A surface that mixes acidic, basic and greasy side chains poses an awkward chemical problem: a binder has to cover the hydrocarbon without stranding a charge or a backbone amide away from water. The site studied here, on an OmpA family protein from an unclassified Psychrobacter (possibly a single domain of it), was such a surface, and the binder was a nanobody. Every structure and every effect on binding came from computational prediction, and none was measured.

Target sequence: MIKLNPCCQIRRYYNLGDKPVTITGHTDNVGNPTANLALSNDRAEAVKQYLIGRNIDATRLSTTGKGDADPIASNDNEEGRTRNRRIEFTLEE

Starting nanobody: QVQLQESGGGLVQAGGSLRLSCAASGNTSSIDTMGWYRQAPGKERELVAGITSSGRTIYADSVKGRFTISRDNAKNTVYLQMNSLKPEDTAVYYCAVERRSSFPSFNFYRYWGQGTQVTVSS

Modelled complex:
Amino acid sequence: MIKLNPCCQIRRYYNLGDKPVTITGHTDNVGNPTANLALSNDRAEAVKQYLIGRNIDATRLSTTGKGDADPIASNDNEEGRTRNRRIEFTLEE
Amino acid sequence: QVQLQESGGGLVQAGGSLRLSCAASGNTSSIDTMGWYRQAPGKERELVAGITSSGRTIYADSVKGRFTISRDNAKNTVYLQMNSLKPEDTAVYYCAVERRSSFPSFNFYRYWGQGTQVTVSS
Repeated sequence: MIKLNPCCQIRRYYNLGDKPVTITGHTDNVGNPTANLALSNDRAEAVKQYLIGRNIDATRLSTTGKGDADPIASNDNEEGRTRNRRIEFTLEE
Repeated sequence: QVQLQESGGGLVQAGGSLRLSCAASGNTSSIDTMGWYRQAPGKERELVAGITSSGRTIYADSVKGRFTISRDNAKNTVYLQMNSLKPEDTAVYYCAVERRSSFPSFNFYRYWGQGTQVTVSS
């Protein structure tokens, strides 16, 4: 039986292989845009630190924040706001 | 599930001070951002102050220089020191924490306190 450590599971699920990855933070629209931009940056950094703790090479990981500028669901209800409070992973080509 | 215990609200005269406290309990692993929001009658809920697990602070422009947020990570408790209070600070103040979900998704689930009334009279 081959046991996979959590690092390998994370790489497989997010397709993180060897490629550079940008981690983008997003917020819902509660609060003002400047505060939300700062929060989104801090969210991306928190996830970067989580991944580093799971043995992903830090030099592959970049972070950015979009604040509330790029919603994927309605901000009119809590379900949609929860979907907007998210992290996105982008592989750099 | 996260439970939030708020304290410290009340009635105060303009120019006065209040200190709000909010302790998180229950499933407190992966708590990231803790903060305070407020909602005045007829207005939308707005962020007042937030503090990340690393200690970075964020303030609404209307409270900068008057309010100070801090947290005690060992107690999972966030504080809001409110000085030089103005009648326009009157609102229900809500403690909020966000728990980052674990692998594989990284959504941030927000949990709210019941709210505490802050009333600033002239």

Residues are numbered sequentially along each chain, not by an antibody scheme. In the starting model, CDR1 and CDR2 lay against the target helix bearing A35, A38, L39 and D42, while CDR3 reached target R43 and paired backbone to backbone with target R85 and I87. Each step made one or two substitutions in the current lead and was compared with it.

The first step combined P104F and S105I in CDR3 and was predicted to destabilize the complex. Binder P104 had rested against target Y13, and both original residues had made backbone hydrogen bonds to target Y14. The variant could not be placed reliably, so its contacts were unknown. Losing proline's rigidity or adding bulk may have disturbed the loop, and the starting design remained the lead.

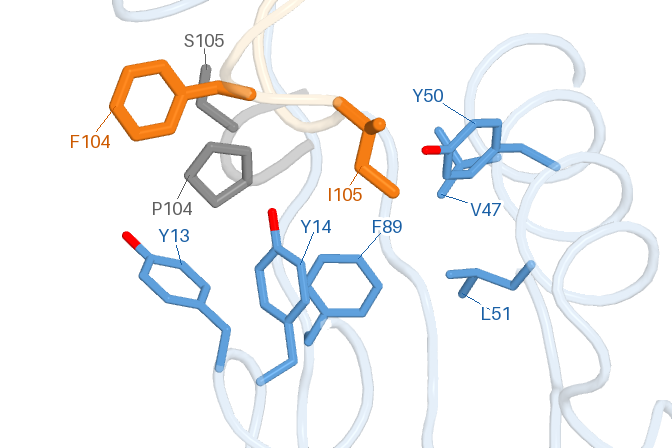
P104F and S105I laid onto the earlier pose near target Y13, Y14 and Y50, with old side chains gray, new ones orange and target residues blue. Here and below, any dashes link polar atoms that lie close in one sampled model; a bond that most other predictions lack is treated as absent in the text.

R100Y, also in CDR3, was predicted to be tolerated, with essentially no change. The arginine had only grazed target V47 and Y50, and the tyrosine found no lasting partner. Neither appeared to contribute much directly, and the substitution was not kept.

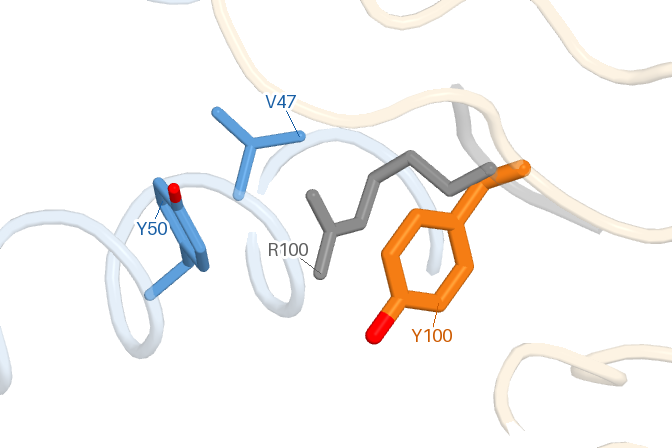
R100Y beside target V47 and Y50.

Next came T33S in CDR1 with F108Y in CDR3, a pair that came out far ahead in the prediction and became the current lead. The smaller serine nearly lost the contact that threonine had made with target L39. The tyrosine preserved what phenylalanine had done, lying against target R43, R85 and I87 and hydrogen bonding to R85 through its backbone. A hydroxyl could suit a ring flanked by arginines, but the contacts did not explain so large a gain, and neither substitution could be credited alone.

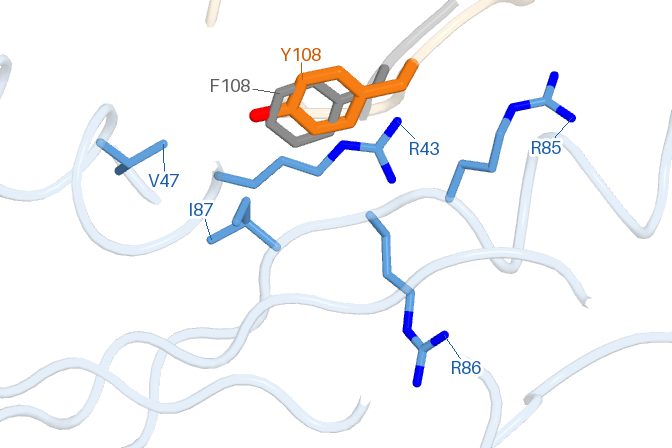
F108Y among target R43, R85 and I87.

E98D and S102R, both in CDR3, were together predicted to boost binding and were carried forward. Aspartate, one methylene shorter than glutamate, retained the salt bridge to target R43, while neither residue at position 102 held a stable contact. Binder T52 and S54 even lost their hydrogen bonds to target D42. The shorter acid may have held its charge in place with less flexibility, though the contacts left the improvement unexplained.

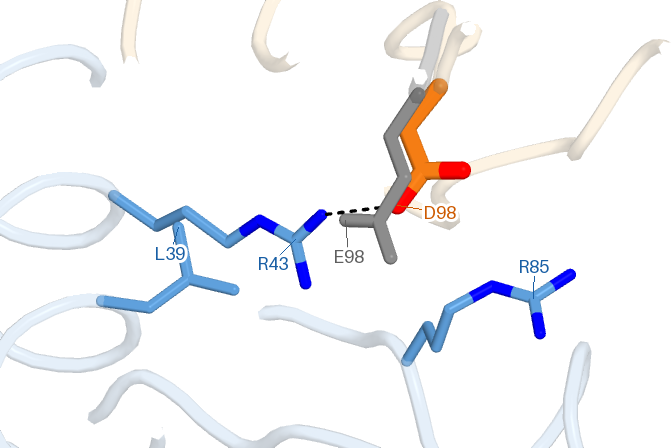
E98D near target L39, R43 and R85.

S33Y was predicted to stabilize the complex and joined the lead. The serine had by then only brushed target R43, whereas the tyrosine settled against target L39, plausibly because a broad ring can cover a leucine that serine hardly reaches. Binder T52 and S54 also regained their hydrogen bonds to target D42. Binder R110 gave up its salt bridge to target D28 and its packing against target R85, losses that the design apparently could afford.

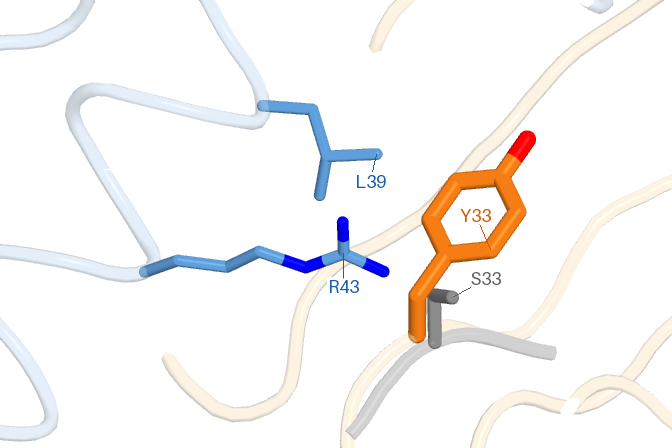
S33Y next to target L39 and R43.

With R100L, the design outperformed the current lead in silico and replaced it. The arginine had skimmed target Y50, and the leucine made no persistent contact of its own. Around it, binder R102 came to lie against target Y50, while binder F106 left that residue and binder F103 left target I10. The benefit was probably indirect, through the shape of the loop. Removing the charge was unlikely to be the whole explanation, since tyrosine had done that to no effect in an earlier background.

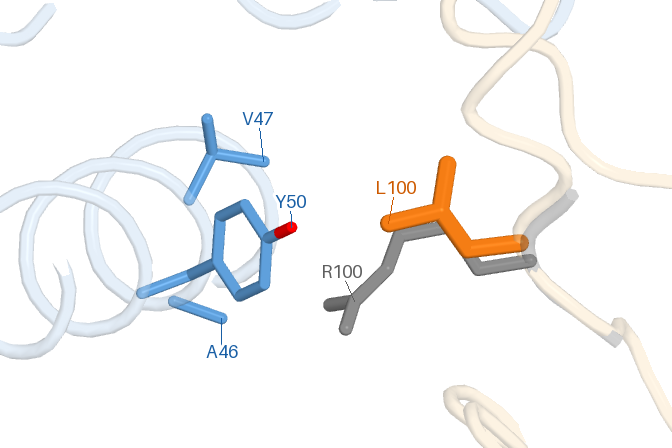
R100L near target A46, V47 and Y50.

Y108G was predicted to be severely damaging and was discarded. Glycine kept the backbone hydrogen bonds to target R85 but lost all of the ring's packing against target R43, R85, R86 and I87. The backbone bond between binder F106 and target I87 disappeared too. The ring therefore seemed both to fill space among the arginines and the isoleucine and to steady the neighboring backbone pairing.

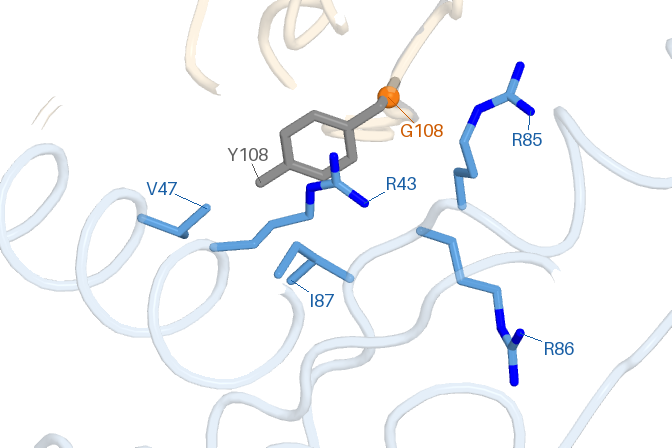
Y108G amid target R43, R85, R86 and I87.

One position earlier in CDR3, N107P came out behind in the prediction. Asparagine had hydrogen bonded to the backbone of target T82 and R85, whereas proline, which has no hydrogen to donate, merely rested against T82. Binder F106 also lost its backbone bond to target I87 and its contact with target V47, suggesting that the disturbance had spread along the loop. The lead kept its asparagine.

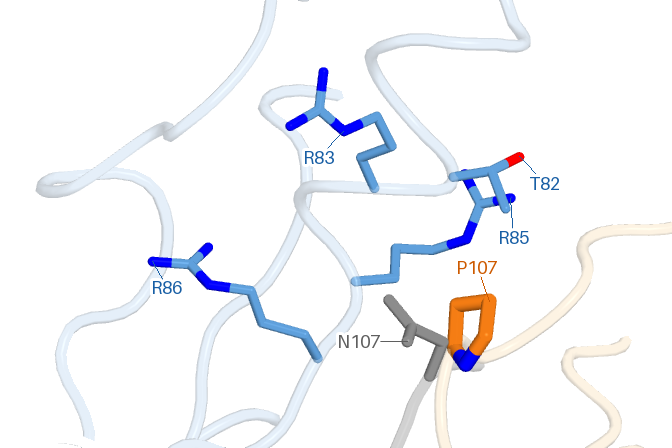
N107P by target T82, R85 and R86.

N107W was predicted to diminish binding sharply and was also dropped. The tryptophan lay against target R86 but did not reproduce the hydrogen bonds to target T82 and R85. New contacts elsewhere, including binder F103 against target Y13, did not compensate. Taken with the proline result, this suggested that the position needed a compact polar group able to satisfy the target's backbone.

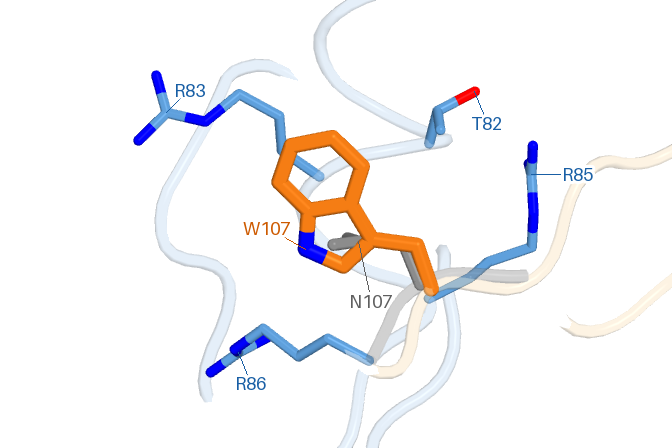
N107W alongside target T82, R85 and R86.

Y108N underperformed by a wide margin in silico, leaving the lead unchanged. The tyrosine had spanned target R43, R85, R86 and I87, and without it the model found no dependable binding arrangement. Like glycine, asparagine lacks a broad flat face, so the likeliest reading was that polarity could not stand in for the aromatic ring.

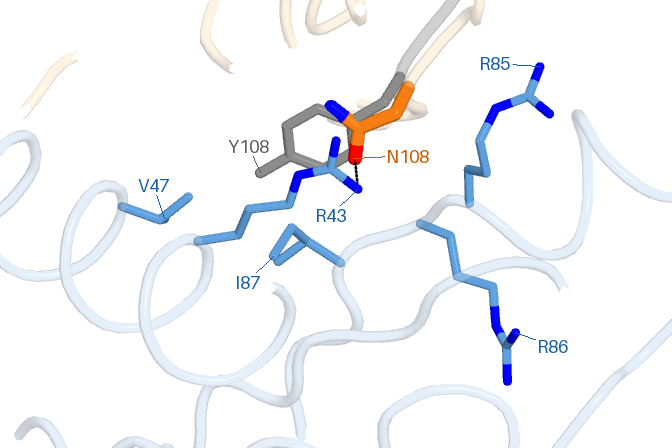
Y108N with target R43, R85, R86 and I87.

R56Y in CDR2, paired with R110D in CDR3, was predicted to destabilize the complex greatly and was not adopted. Binder R56 had lain against target A38 and formed a salt bridge with target D42, which tyrosine cannot do. Binder R110 had been in only marginal contact with target E78 and R85. The variant's position on the target was uncertain, and although the missing salt bridge was a natural suspect, the charge reversal at 110 could also have been responsible.

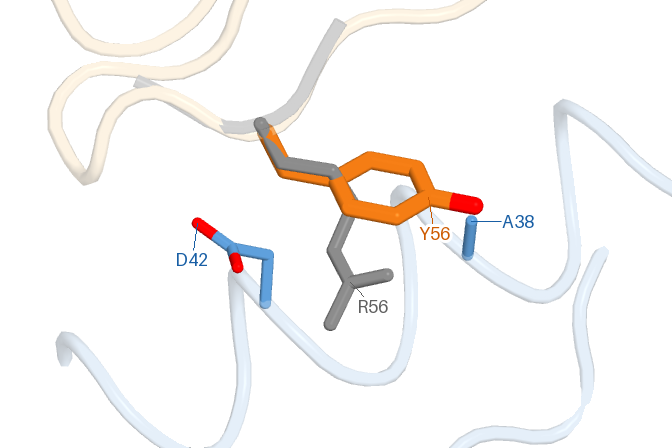
R56Y laid onto the earlier pose, near target A38 and D42.

Y109S, in CDR3, was predicted to diminish binding and was set aside. The tyrosine had covered target T82, while the serine lost that contact and only just reached target R85. Both side chains carry a hydroxyl, so it was probably the ring's reach and surface that had mattered.

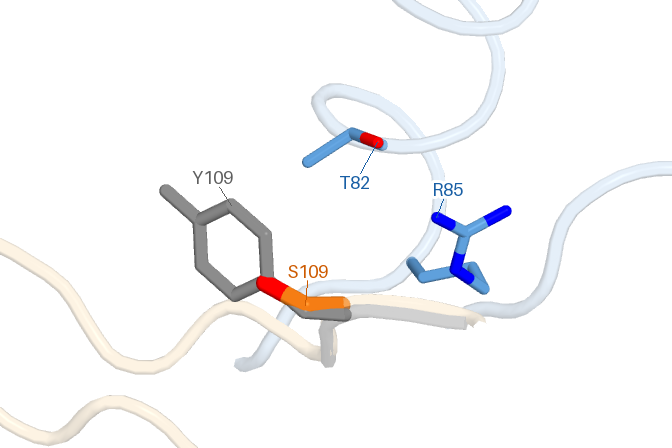
Y109S near target T82 and R85.

D98E with R102S, which restored both starting residues, came out far behind in the prediction. Glutamate still formed the salt bridge to target R43, but serine lost the arginine's contact with target Y50, and binder S54 lost its hydrogen bond to target D42. A recovered salt bridge between binder R110 and target D28 did not rescue the design. The result supported keeping D98 and R102 as a pair, without showing which mattered more.

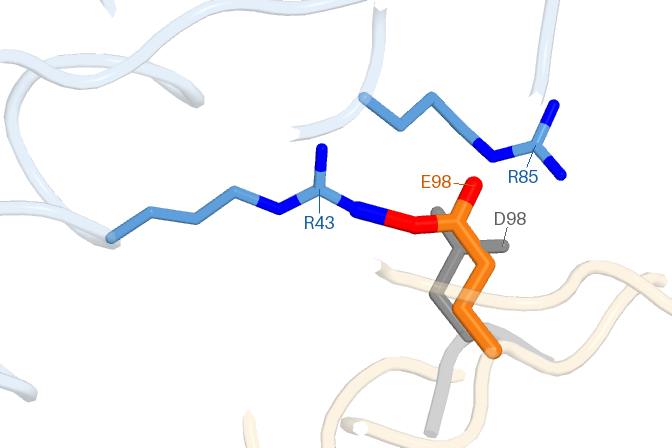
D98E beside target R43 and R85.

The combination of Y33F and R102L underperformed in silico and was not retained. Phenylalanine lay against target L39 just as tyrosine had. Leucine gave up the contact with target Y50 and instead made a backbone hydrogen bond to target Y14, while binder D32 lost its salt bridge to target R43. Arginine's flat, charged tip can lie favorably on an aromatic ring, so its removal may have been the cost, but the missing hydroxyl at 33 could not be ruled out.

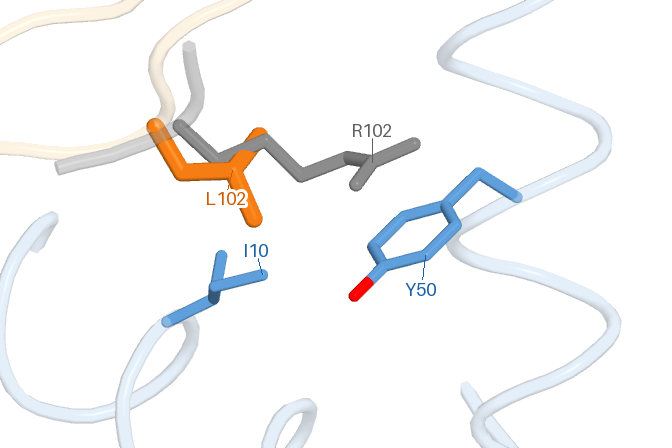
R102L near target I10 and Y50.

I58H in CDR2, made together with R110M, was predicted to be highly damaging, and the lead stood. The isoleucine had sat against target A35, and the arginine had only fringed target E78 and R85. No trustworthy pose emerged for the variant. A polar imidazole may fit poorly against an alanine methyl group, yet this pair, like R56Y with R110D, also removed binder R110, so that arginine might have mattered more than its contacts implied.

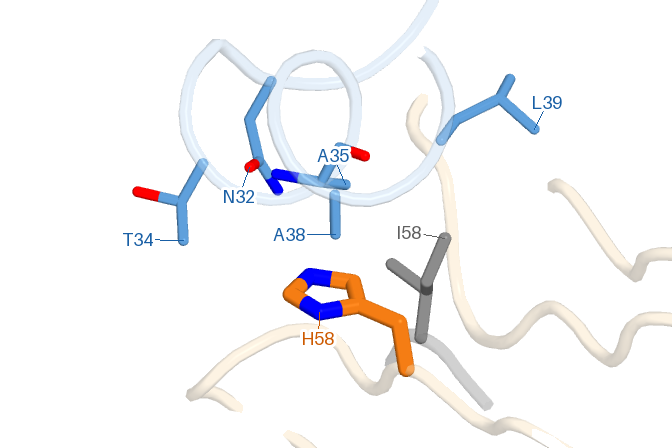
I58H laid onto the earlier pose, by target A35, A38 and L39.

I58V alone was predicted to be tolerated, performing about as well as the current lead without displacing it. Valine kept the contact with target A35, which suggested that a branched aliphatic side chain sufficed there and that isoleucine's extra carbon added little.

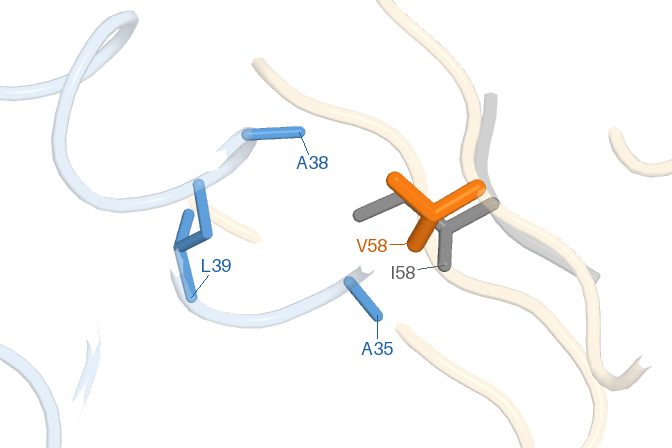
I58V against target A35, with A38 and L39 nearby.

The best design overall was thus the lead established by R100L. It differed from the start by T33Y, E98D, R100L, S102R and F108Y, came out far ahead of it in the prediction, and had a confidently modelled interface.

Its sequence: QVQLQESGGGLVQAGGSLRLSCAASGNTSSIDYMGWYRQAPGKERELVAGITSSGRTIYADSVKGRFTISRDNAKNTVYLQMNSLKPEDTAVYYCAVDRLSRFPSFNYYRYWGQGTQVTVSS

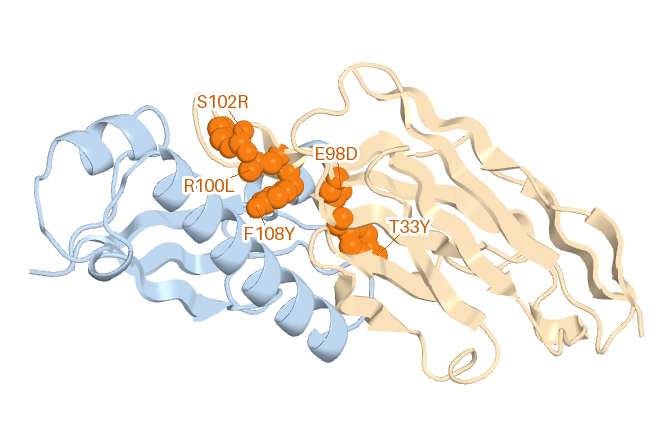
The whole final complex, with the target pale blue, the binder pale orange and the side chains that differ from the start as orange spheres.

Above all, the predictions favored a CDR3 that paired its backbone with target R85 and I87 and supported that pairing with suitable side chains. Binder position 108 called for an aromatic ring among target R43, R85 and I87, position 107 for an asparagine bonding to the backbone of target T82 and R85, and position 109 for a ring over target T82. Binder F106 covered target V47, I87 and F89, although it was never varied.

Around this core, the favored design met target R43 with binder D32 and D98, and target D42 with binder R56, T52 and S54. It placed a tyrosine at 33 over target L39, a branched aliphatic residue at 58 against target A35, a leucine at 100, and an arginine at 102 against target Y50. The predictions argued against small side chains at 108 or 109, and against proline or tryptophan at 107. Bulky replacements at 104 and 105, and replacing R56, I58 or R110 with unlike chemistry, also warranted caution, though that evidence came only from paired substitutions.